# Mutating an antibody Fv against a YlxR domain-containing protein

Target, a YlxR domain-containing protein from Actinomycetes: MGHDAERTGPERTCVGCRKAAPRAQLLRLVREETLPGAAPRIRYDPSRSAPGRGAWIHADAQCLDLAITRGGLARSFRGAVDTGLLVGDLEELAPTTSWKR

Starting Fv, its heavy (HC) and light (LC) chains each numbered sequentially: VH: QVQLVQSGAEVKKPGASVKVSCKGSGYTFKDYLIHWVRQAPGQRLEWIGEIPPGERDTKYNQKFKGRVTLTVDISASTAYMELSSLRSEDTAVYYCARETPDGKFDIWGQGTLVTVSS VL: DVVMTQSPLSLPVTPGEPASISCRSSQSLLVGKGVNLLNWYLQKPGQSPQLLIYGASNRASGVPDRFSGSGSGTDFTLKISRVEAEDVGVYYCMQLLHSPLTFGQGTKVEIK

In silico complex, binder last:
Amino acid sequence: MGHDAERTGPERTCVGCRKAAPRAQLLRLVREETLPGAAPRIRYDPSRSAPGRGAWIHADAQCLDLAITRGGLARSFRGAVDTGLLVGDLEELAPTTSWKR
Amino acid sequence: QVQLVQSGAEVKKPGASVKVSCKGSGYTFKDYLIHWVRQAPGQRLEWIGEIPPGERDTKYNQKFKGRVTLTVDISASTAYMELSSLRSEDTAVYYCARETPDGKFDIWGQGTLVTVSS
Amino acid sequence: DVVMTQSPLSLPVTPGEPASISCRSSQSLLVGKGVNLLNWYLQKPGQSPQLLIYGASNRASGVPDRFSGSGSGTDFTLKISRVEAEDVGVYYCMQLLHSPLTFGQGTKVEIK
Repeated sequence: MGHDAERTGPERTCVGCRKAAPRAQLLRLVREETLPGAAPRIRYDPSRSAPGRGAWIHADAQCLDLAITRGGLARSFRGAVDTGLLVGDLEELAPTTSWKR
Repeated sequence: QVQLVQSGAEVKKPGASVKVSCKGSGYTFKDYLIHWVRQAPGQRLEWIGEIPPGERDTKYNQKFKGRVTLTVDISASTAYMELSSLRSEDTAVYYCARETPDGKFDIWGQGTLVTVSS
Repeated sequence: DVVMTQSPLSLPVTPGEPASISCRSSQSLLVGKGVNLLNWYLQKPGQSPQLLIYGASNRASGVPDRFSGSGSGTDFTLKISRVEAEDVGVYYCMQLLHSPLTFGQGTKVEIK
């Protein structure tokens, strides 16, 4: 009972660095349905509970680069994904994090 | 030394099951995906599936779904592939490989020959 | 499944000569800006595959600079600037974007 929830809660794997961390330390990303034939759009899920398939990621520039720029999300979902709105979603959370894509 | 060491060759009859092990050493096992790939004699490499050791999002080639189970024992740094209802066309060398966060299958096991014959 | 098609399937070479291997994907492997989820492997006789190139163009650690990869989208090329005797074996391209992951047929490089 005496442990910090960020250190001892349920764990998820970061889609960027592939290391496990307490989910309280991670941001949740979700797949938003799109028109048939279009790549699914990936959005930030601030509720951490939105329905649908999700992924988890550190709010860390290296993890975000691995996931967005270096193909980590596409590998995790095994298909093309649209991250066009995701950088904007995340810029509101980490003003010191540079998102250039 | 980073390496993956697989269990030895197996000879099985049709209808049996086989379980191949893949032990990792020299690195933090839980931080890397493990893939399973096979190669039948004279054939191309064929992906079986992948398992992230620290979570439950195992993926299978649909060709094998229902016959293959991938598992991990993190404390033993060992991944397992079990293939059931064996047929003669399952005769192949079975490989495990790790995937780095940037998509490299950089380390492969030595391969395990599974022979299925009556 | 995404079909990976290699050409040629057999490539006899004289040591010291260049070699070039083509790999075509039935679907685009391009994700994000300039990232292609395409790897090249060499399987020497009796050995496991070994990584040569990842992300279409990046040499893996320890791979000699006579190996280079290029291409984007659906068309990819592996080049060996001067083939050496130790380069014999079967070369495979592999896509890792689409499930199931798929390999090309292989290109057997051998000394003639």

All structures and outcomes below were computed, and none was checked by experiment.

## 1. HC 31 and LC 99

The mutations were D to Y at HC position 31 and S to Q at LC position 99, which had touched target K19 and R78, respectively. The variant showed reduced predicted binding. HC Y31 still met target K19, but LC Q99 scarcely reached target R78, and HC K59 lost its hydrogen bond to the target S76 backbone, possibly loosening that region.

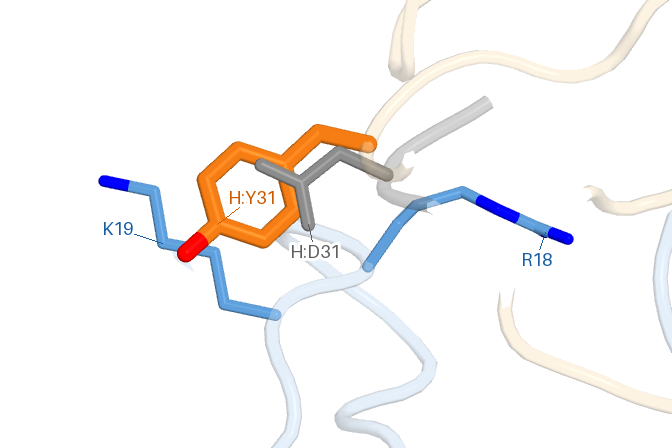
D to Y at HC position 31 (old side chain gray, new orange), beside target R18 and K19 (blue). Only one of the repeated predictions is pictured each time, with dashes for its possible hydrogen bonds; the text goes by what most predictions agree on, which may be fewer bonds.

## 2. HC 31, HC 101 and LC 101

D to L at HC position 31 accompanied P to A at HC 101 and L to F at LC 101. The originals contacted, in order, target K19; C17, R18, L66 and R75; and R78. This variant was predicted to associate far less readily than the running best. It had no reliable pose to reveal why.

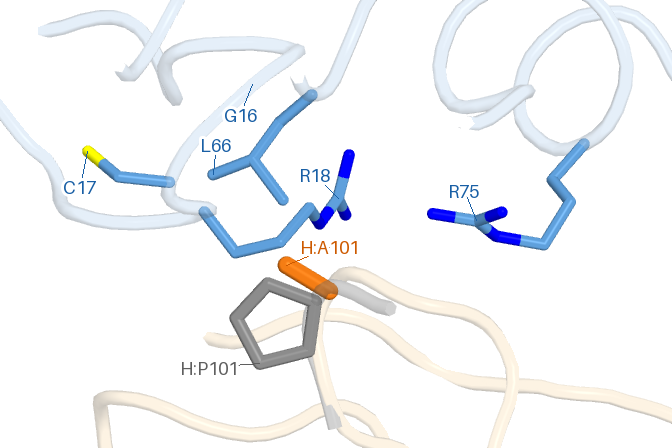
P to A at HC position 101, overlaid on the earlier pose, with target C17, R18 and L66.

## 3. HC 56 and LC 97

R to S at HC position 56 removed a positive charge near target R12, while L to Y at LC 97 replaced a residue lying against target A74 and G79. The resulting binder was expected to stick far worse than the running best. Its placement was uncertain, so neither mutation could be blamed individually.

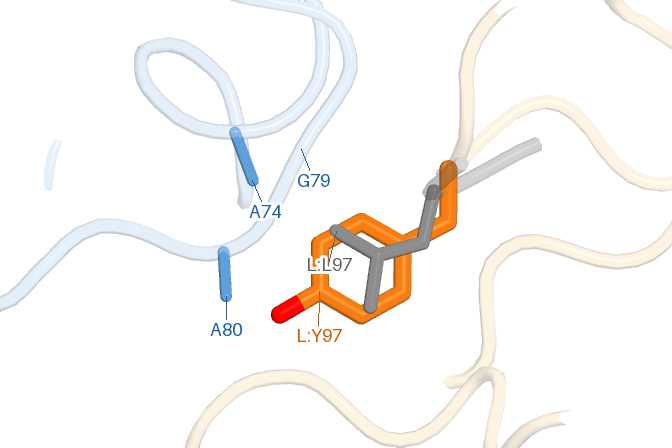
L to Y at LC position 97, with target A74, G79 and A80.

## 4. HC 30, HC 55 and HC 102

The HC mutations were K to D at position 30 (grazing target R18), E to K at 55 (hydrogen-bonded to target T13) and D to W at 102 (salt-bridged to target R70). Modelled binding was greatly diminished. No dependable pose emerged, although losing the charge partner of target R70 may have contributed.

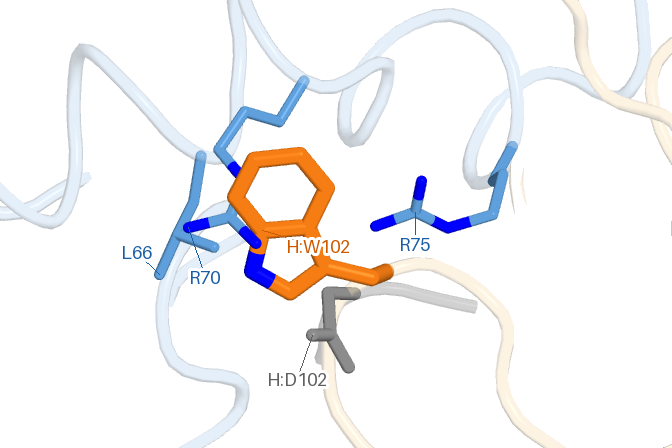
D to W at HC position 102, overlaid on the earlier pose, with target L66, R70 and R75.

## 5. HC 50, LC 96 and LC 99

E to K at HC position 50 joined L to Y at LC 96 and S to G at LC 99. All had contacted target R78, the glutamate through a salt bridge. In silico, affinity declined steeply relative to the running best. The complex could not be placed reliably, but lysine would plausibly repel the arginine that glutamate had attracted.

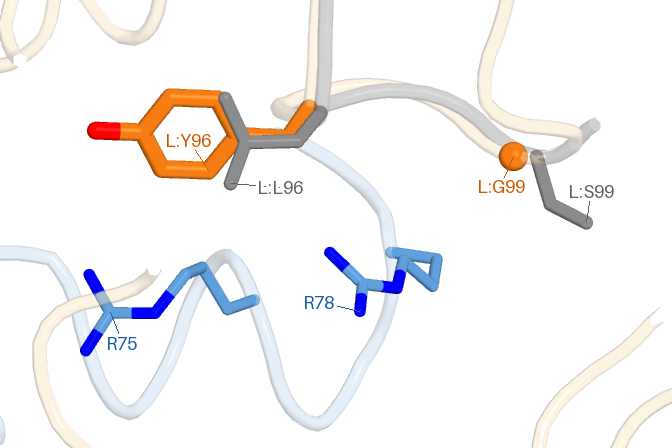
L to Y at LC position 96 and S to G at 99, overlaid on the earlier pose, with target R75 and R78.

## 6. HC 101 and LC 101

P to Y at HC position 101 enlarged the residue against target C17, R18 and L66, and L to K at LC 101 altered a contact with target R78. The variant showed sharply reduced predicted binding. Without a trustworthy pose, crowding by tyrosine and repulsion by lysine remained conjectures.

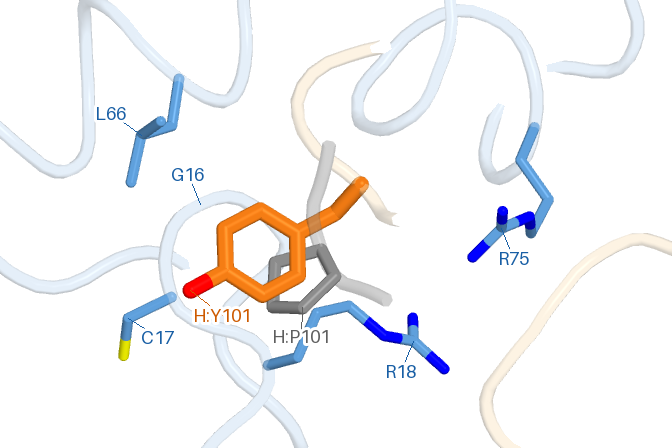
P to Y at HC position 101, with target C17, R18 and L66.

## 7. HC 31, HC 33 and HC 55

The HC received D to N at position 31, L to W at 33 and E to D at 55, which had touched target K19, R18 and T13, respectively. This variant was predicted to associate more readily and became the running best.

HC W33 spanned target R18 and S76, and HC E99 gained a salt bridge to target R18. HC N31 and D55 kept their neighbours, the latter without the hydrogen bond. Tryptophan's broad ring may have suited arginine's flat charged group, though its effect was not isolated.

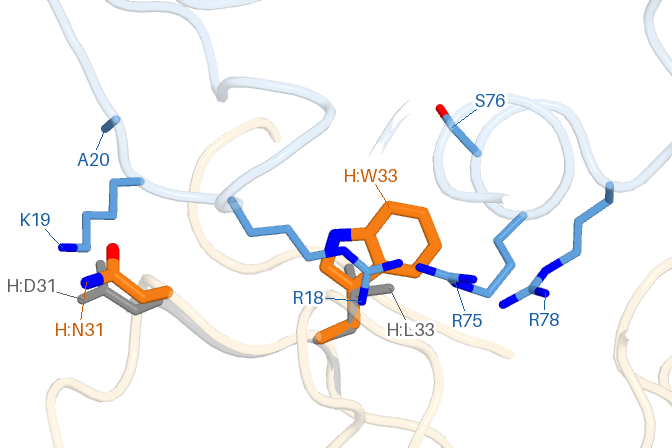
D to N at HC position 31 and L to W at 33, with target R18, K19 and S76.

## 8. HC 54 and LC 32

G to V at HC position 54 and G to E at LC 32 replaced glycines with little or no steady target contact. The binder bearing both was expected to stick better, and both were carried forward.

HC V54 nestled against target E11, R12 and A20, while HC K30 gained a salt bridge to target E11. LC E32 hydrogen-bonded to target T83 despite the nearby negative charge of target D82. Together they probably extended the interface.

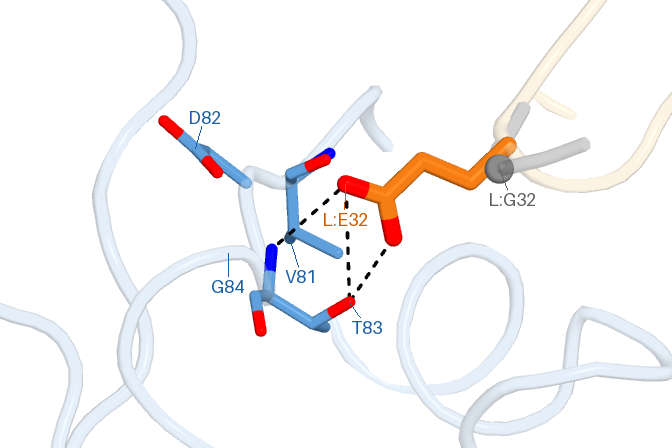
G to E at LC position 32, with target D82 and T83.

## 9. HC 33 and HC 101

W to K at HC position 33 removed the ring against target R18 and S76, while P to I at HC 101 replaced a residue contacting target C17, R18 and R75. Computed binding was greatly diminished. HC I101 touched target R18, HC K33 sat near target R18 and R78, and HC E99 lost its bridge to the latter. Repulsion between lysine and the arginines was a likely cause.

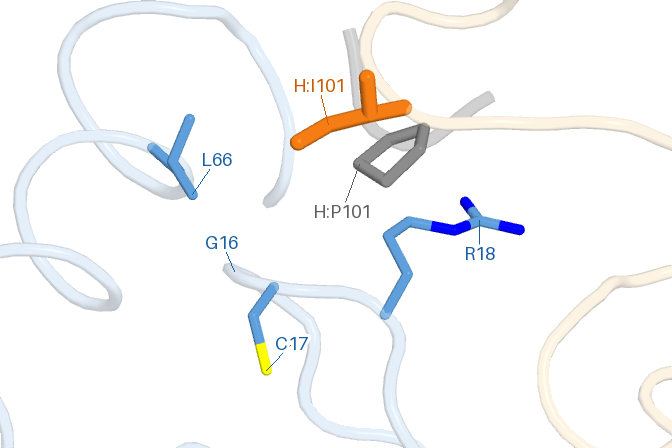
P to I at HC position 101, with target C17, R18 and L66.

## 10. LC 32, LC 37 and LC 99

The LC mutations were E to P at position 32 (hydrogen-bonded to target T83), L to R at 37 (against target R75) and S to I at 99 (against target R78). In silico, affinity fell far below that of the running best. The pose was uncertain, but an added positive charge beside target R75 may have been unfavorable.

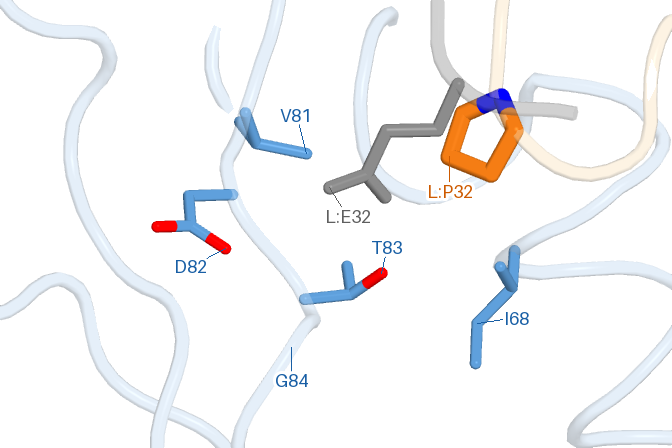
E to P at LC position 32, with target D82 and T83.

## 11. HC 33, HC 54 and LC 32

W to L at HC position 33 and V to G at HC 54 restored starting residues, alongside E to S at LC 32. The outgoing residues touched, in order, target R18 and S76; E11, R12 and A20; and D82 and T83. The variant showed reduced predicted binding. HC L33 retained only target R18, while HC G54 and LC S32 merely brushed the target, suggesting that the smaller side chains collectively covered too little surface.

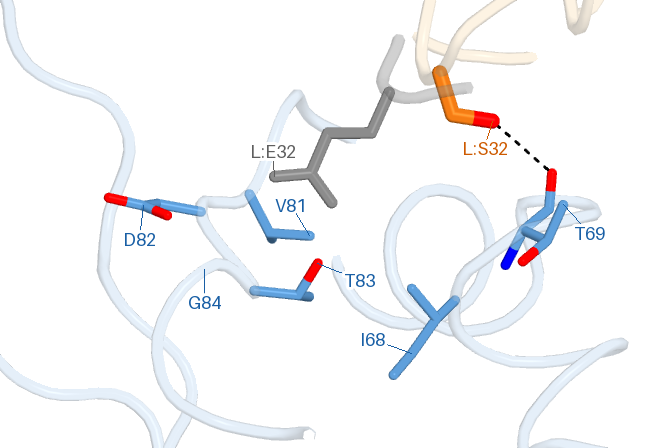
E to S at LC position 32, with target I68, T69, D82 and T83.

## 12. HC 57, HC 102 and LC 97

D to L at HC position 57 and D to G at HC 102 replaced salt-bridge partners of target R53 and R70. L to G at LC 97 changed a residue whose backbone bonded to target G79. This variant was predicted to associate less readily than the running best. The replacements hardly reached their former partners, and gains elsewhere apparently did not compensate.

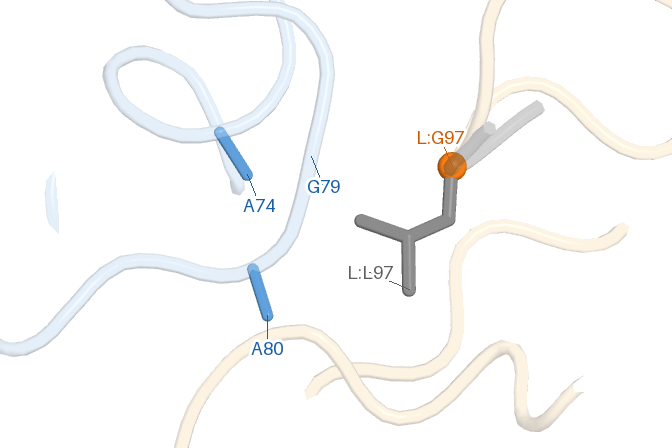
L to G at LC position 97, with target A74, G79 and A80.

## 13. HC 52, HC 101 and LC 98

P to I at HC positions 52 and 101 accompanied H to Y at LC 98. Only HC P101 had made substantial contact, with target C17, R18 and R75. This binder was expected to stick better and became the running best.

HC I52 met target T13, HC I101 touched target C17, R18 and L66, and LC Y98 covered target G79. HC E50 and D57 gained bridges to target R75 and R78, respectively. Added packing probably helped, and the isoleucine shared with variant 9 pointed to HC K33 as that variant's liability.

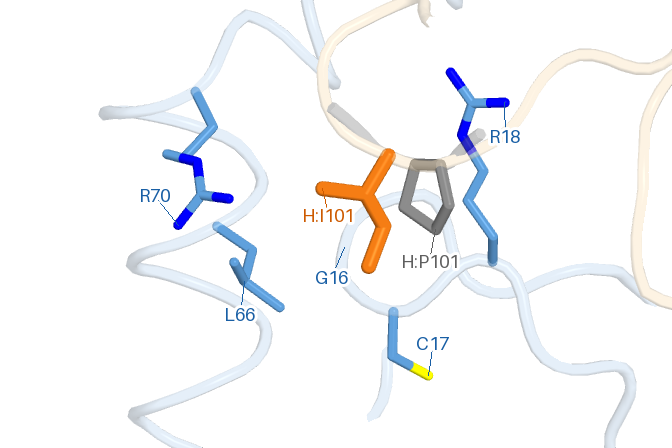
P to I at HC position 101, with target C17, R18, L66 and R70.

## 14. HC 30, HC 54 and LC 96

K to P at HC position 30 and V to P at HC 54 altered residues touching target E11 and A20, while L to F at LC 96 altered one touching target R75. Modelled binding was greatly diminished. HC P30 lost steady contact, including the salt bridge to target E11, HC P54 no longer reached target R12, and LC F96 lacked the backbone hydrogen bond to target R75. The prolines may also have strained their loops.

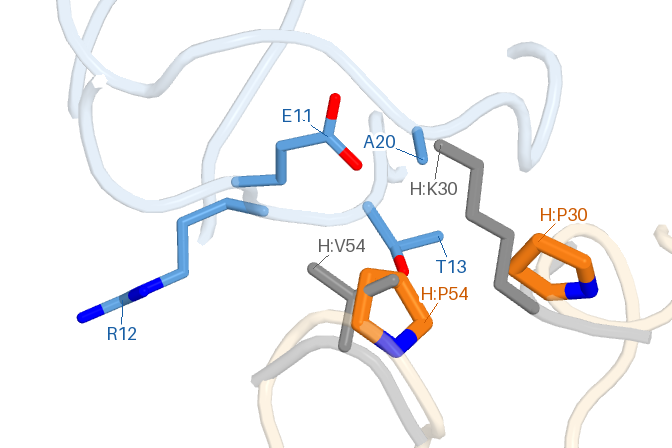
V to P at HC position 54 and K to P at 30, with target E11, R12 and A20.

## 15. HC 35, HC 54 and HC 99

The HC mutations were H to D at position 35 (grazing target R75), V to M at 54 (against target E11, R12 and A20) and E to D at 99 (bridging target R18 and R75). In silico, affinity declined steeply. HC D35 paired with target R75 and HC D99 kept its bridges, but HC M54 missed target R12, and HC E50 and D57 lost their bridges to target R78. Placement of acids seemed more important than their number.

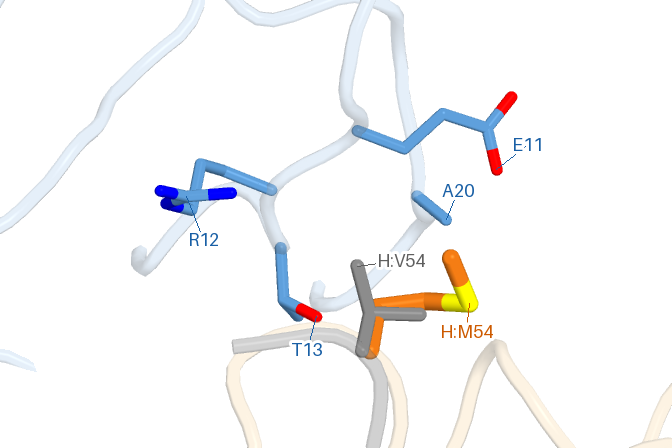
V to M at HC position 54, with target E11, R12 and A20.

## 16. LC 32 and LC 37

E to H at LC position 32 replaced the contact with target D82 and T83, and L to Q at LC 37 the contact with target R75. Predicted binding was about unchanged, and the running best was retained. LC H32 lay against target I68 and T69, while LC Q37 hydrogen-bonded to target R75, perhaps offsetting the lost bonds to target T83.

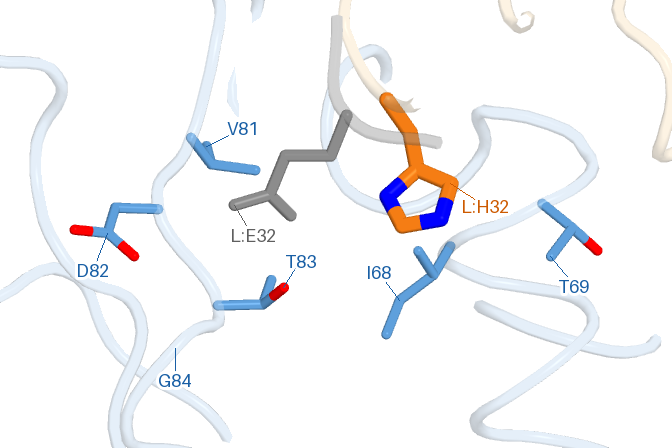
E to H at LC position 32, with target I68, T69, D82 and T83.

## What the predictions favored

Variant 13 was the overall best, with far better predicted binding than the start. It carried HC N31, W33, I52, V54, D55 and I101, plus LC E32 and Y98.

Final sequence: VH: QVQLVQSGAEVKKPGASVKVSCKGSGYTFKNYWIHWVRQAPGQRLEWIGEIIPVDRDTKYNQKFKGRVTLTVDISASTAYMELSSLRSEDTAVYYCARETIDGKFDIWGQGTLVTVSS VL: DVVMTQSPLSLPVTPGEPASISCRSSQSLLVEKGVNLLNWYLQKPGQSPQLLIYGASNRASGVPDRFSGSGSGTDFTLKISRVEAEDVGVYYCMQLLYSPLTFGQGTKVEIK

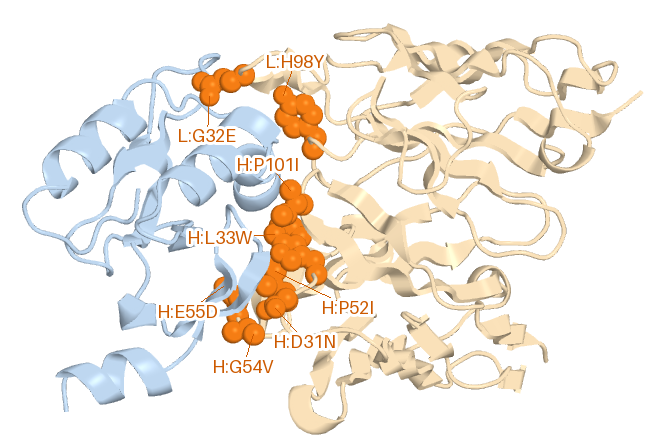
The final complex, with the target pale blue, the binder pale orange and mutated side chains as orange spheres.

The predictions favored well-placed acids facing the target's arginines: HC E50 for target R75 and R78, HC D57 for R53 and R78, HC E99 for R18 and R75, and HC D102 for R70. HC K30 supplied the opposite pairing, with target E11.

Around these, they favored aromatic residues at HC 33 and LC 98 and branched hydrophobic ones at HC 52, 54 and 101. Leucines remained at LC 96 and 97, whose backbones bonded to target R75 and G79. LC 32 and 37 tolerated a joint change to other polar side chains.

Variants that put positive charges beside target arginines, removed bridging acids, shrank packing residues or introduced loop prolines fared worse. Because every mutation came with others, these preferences remained inferences from combinations.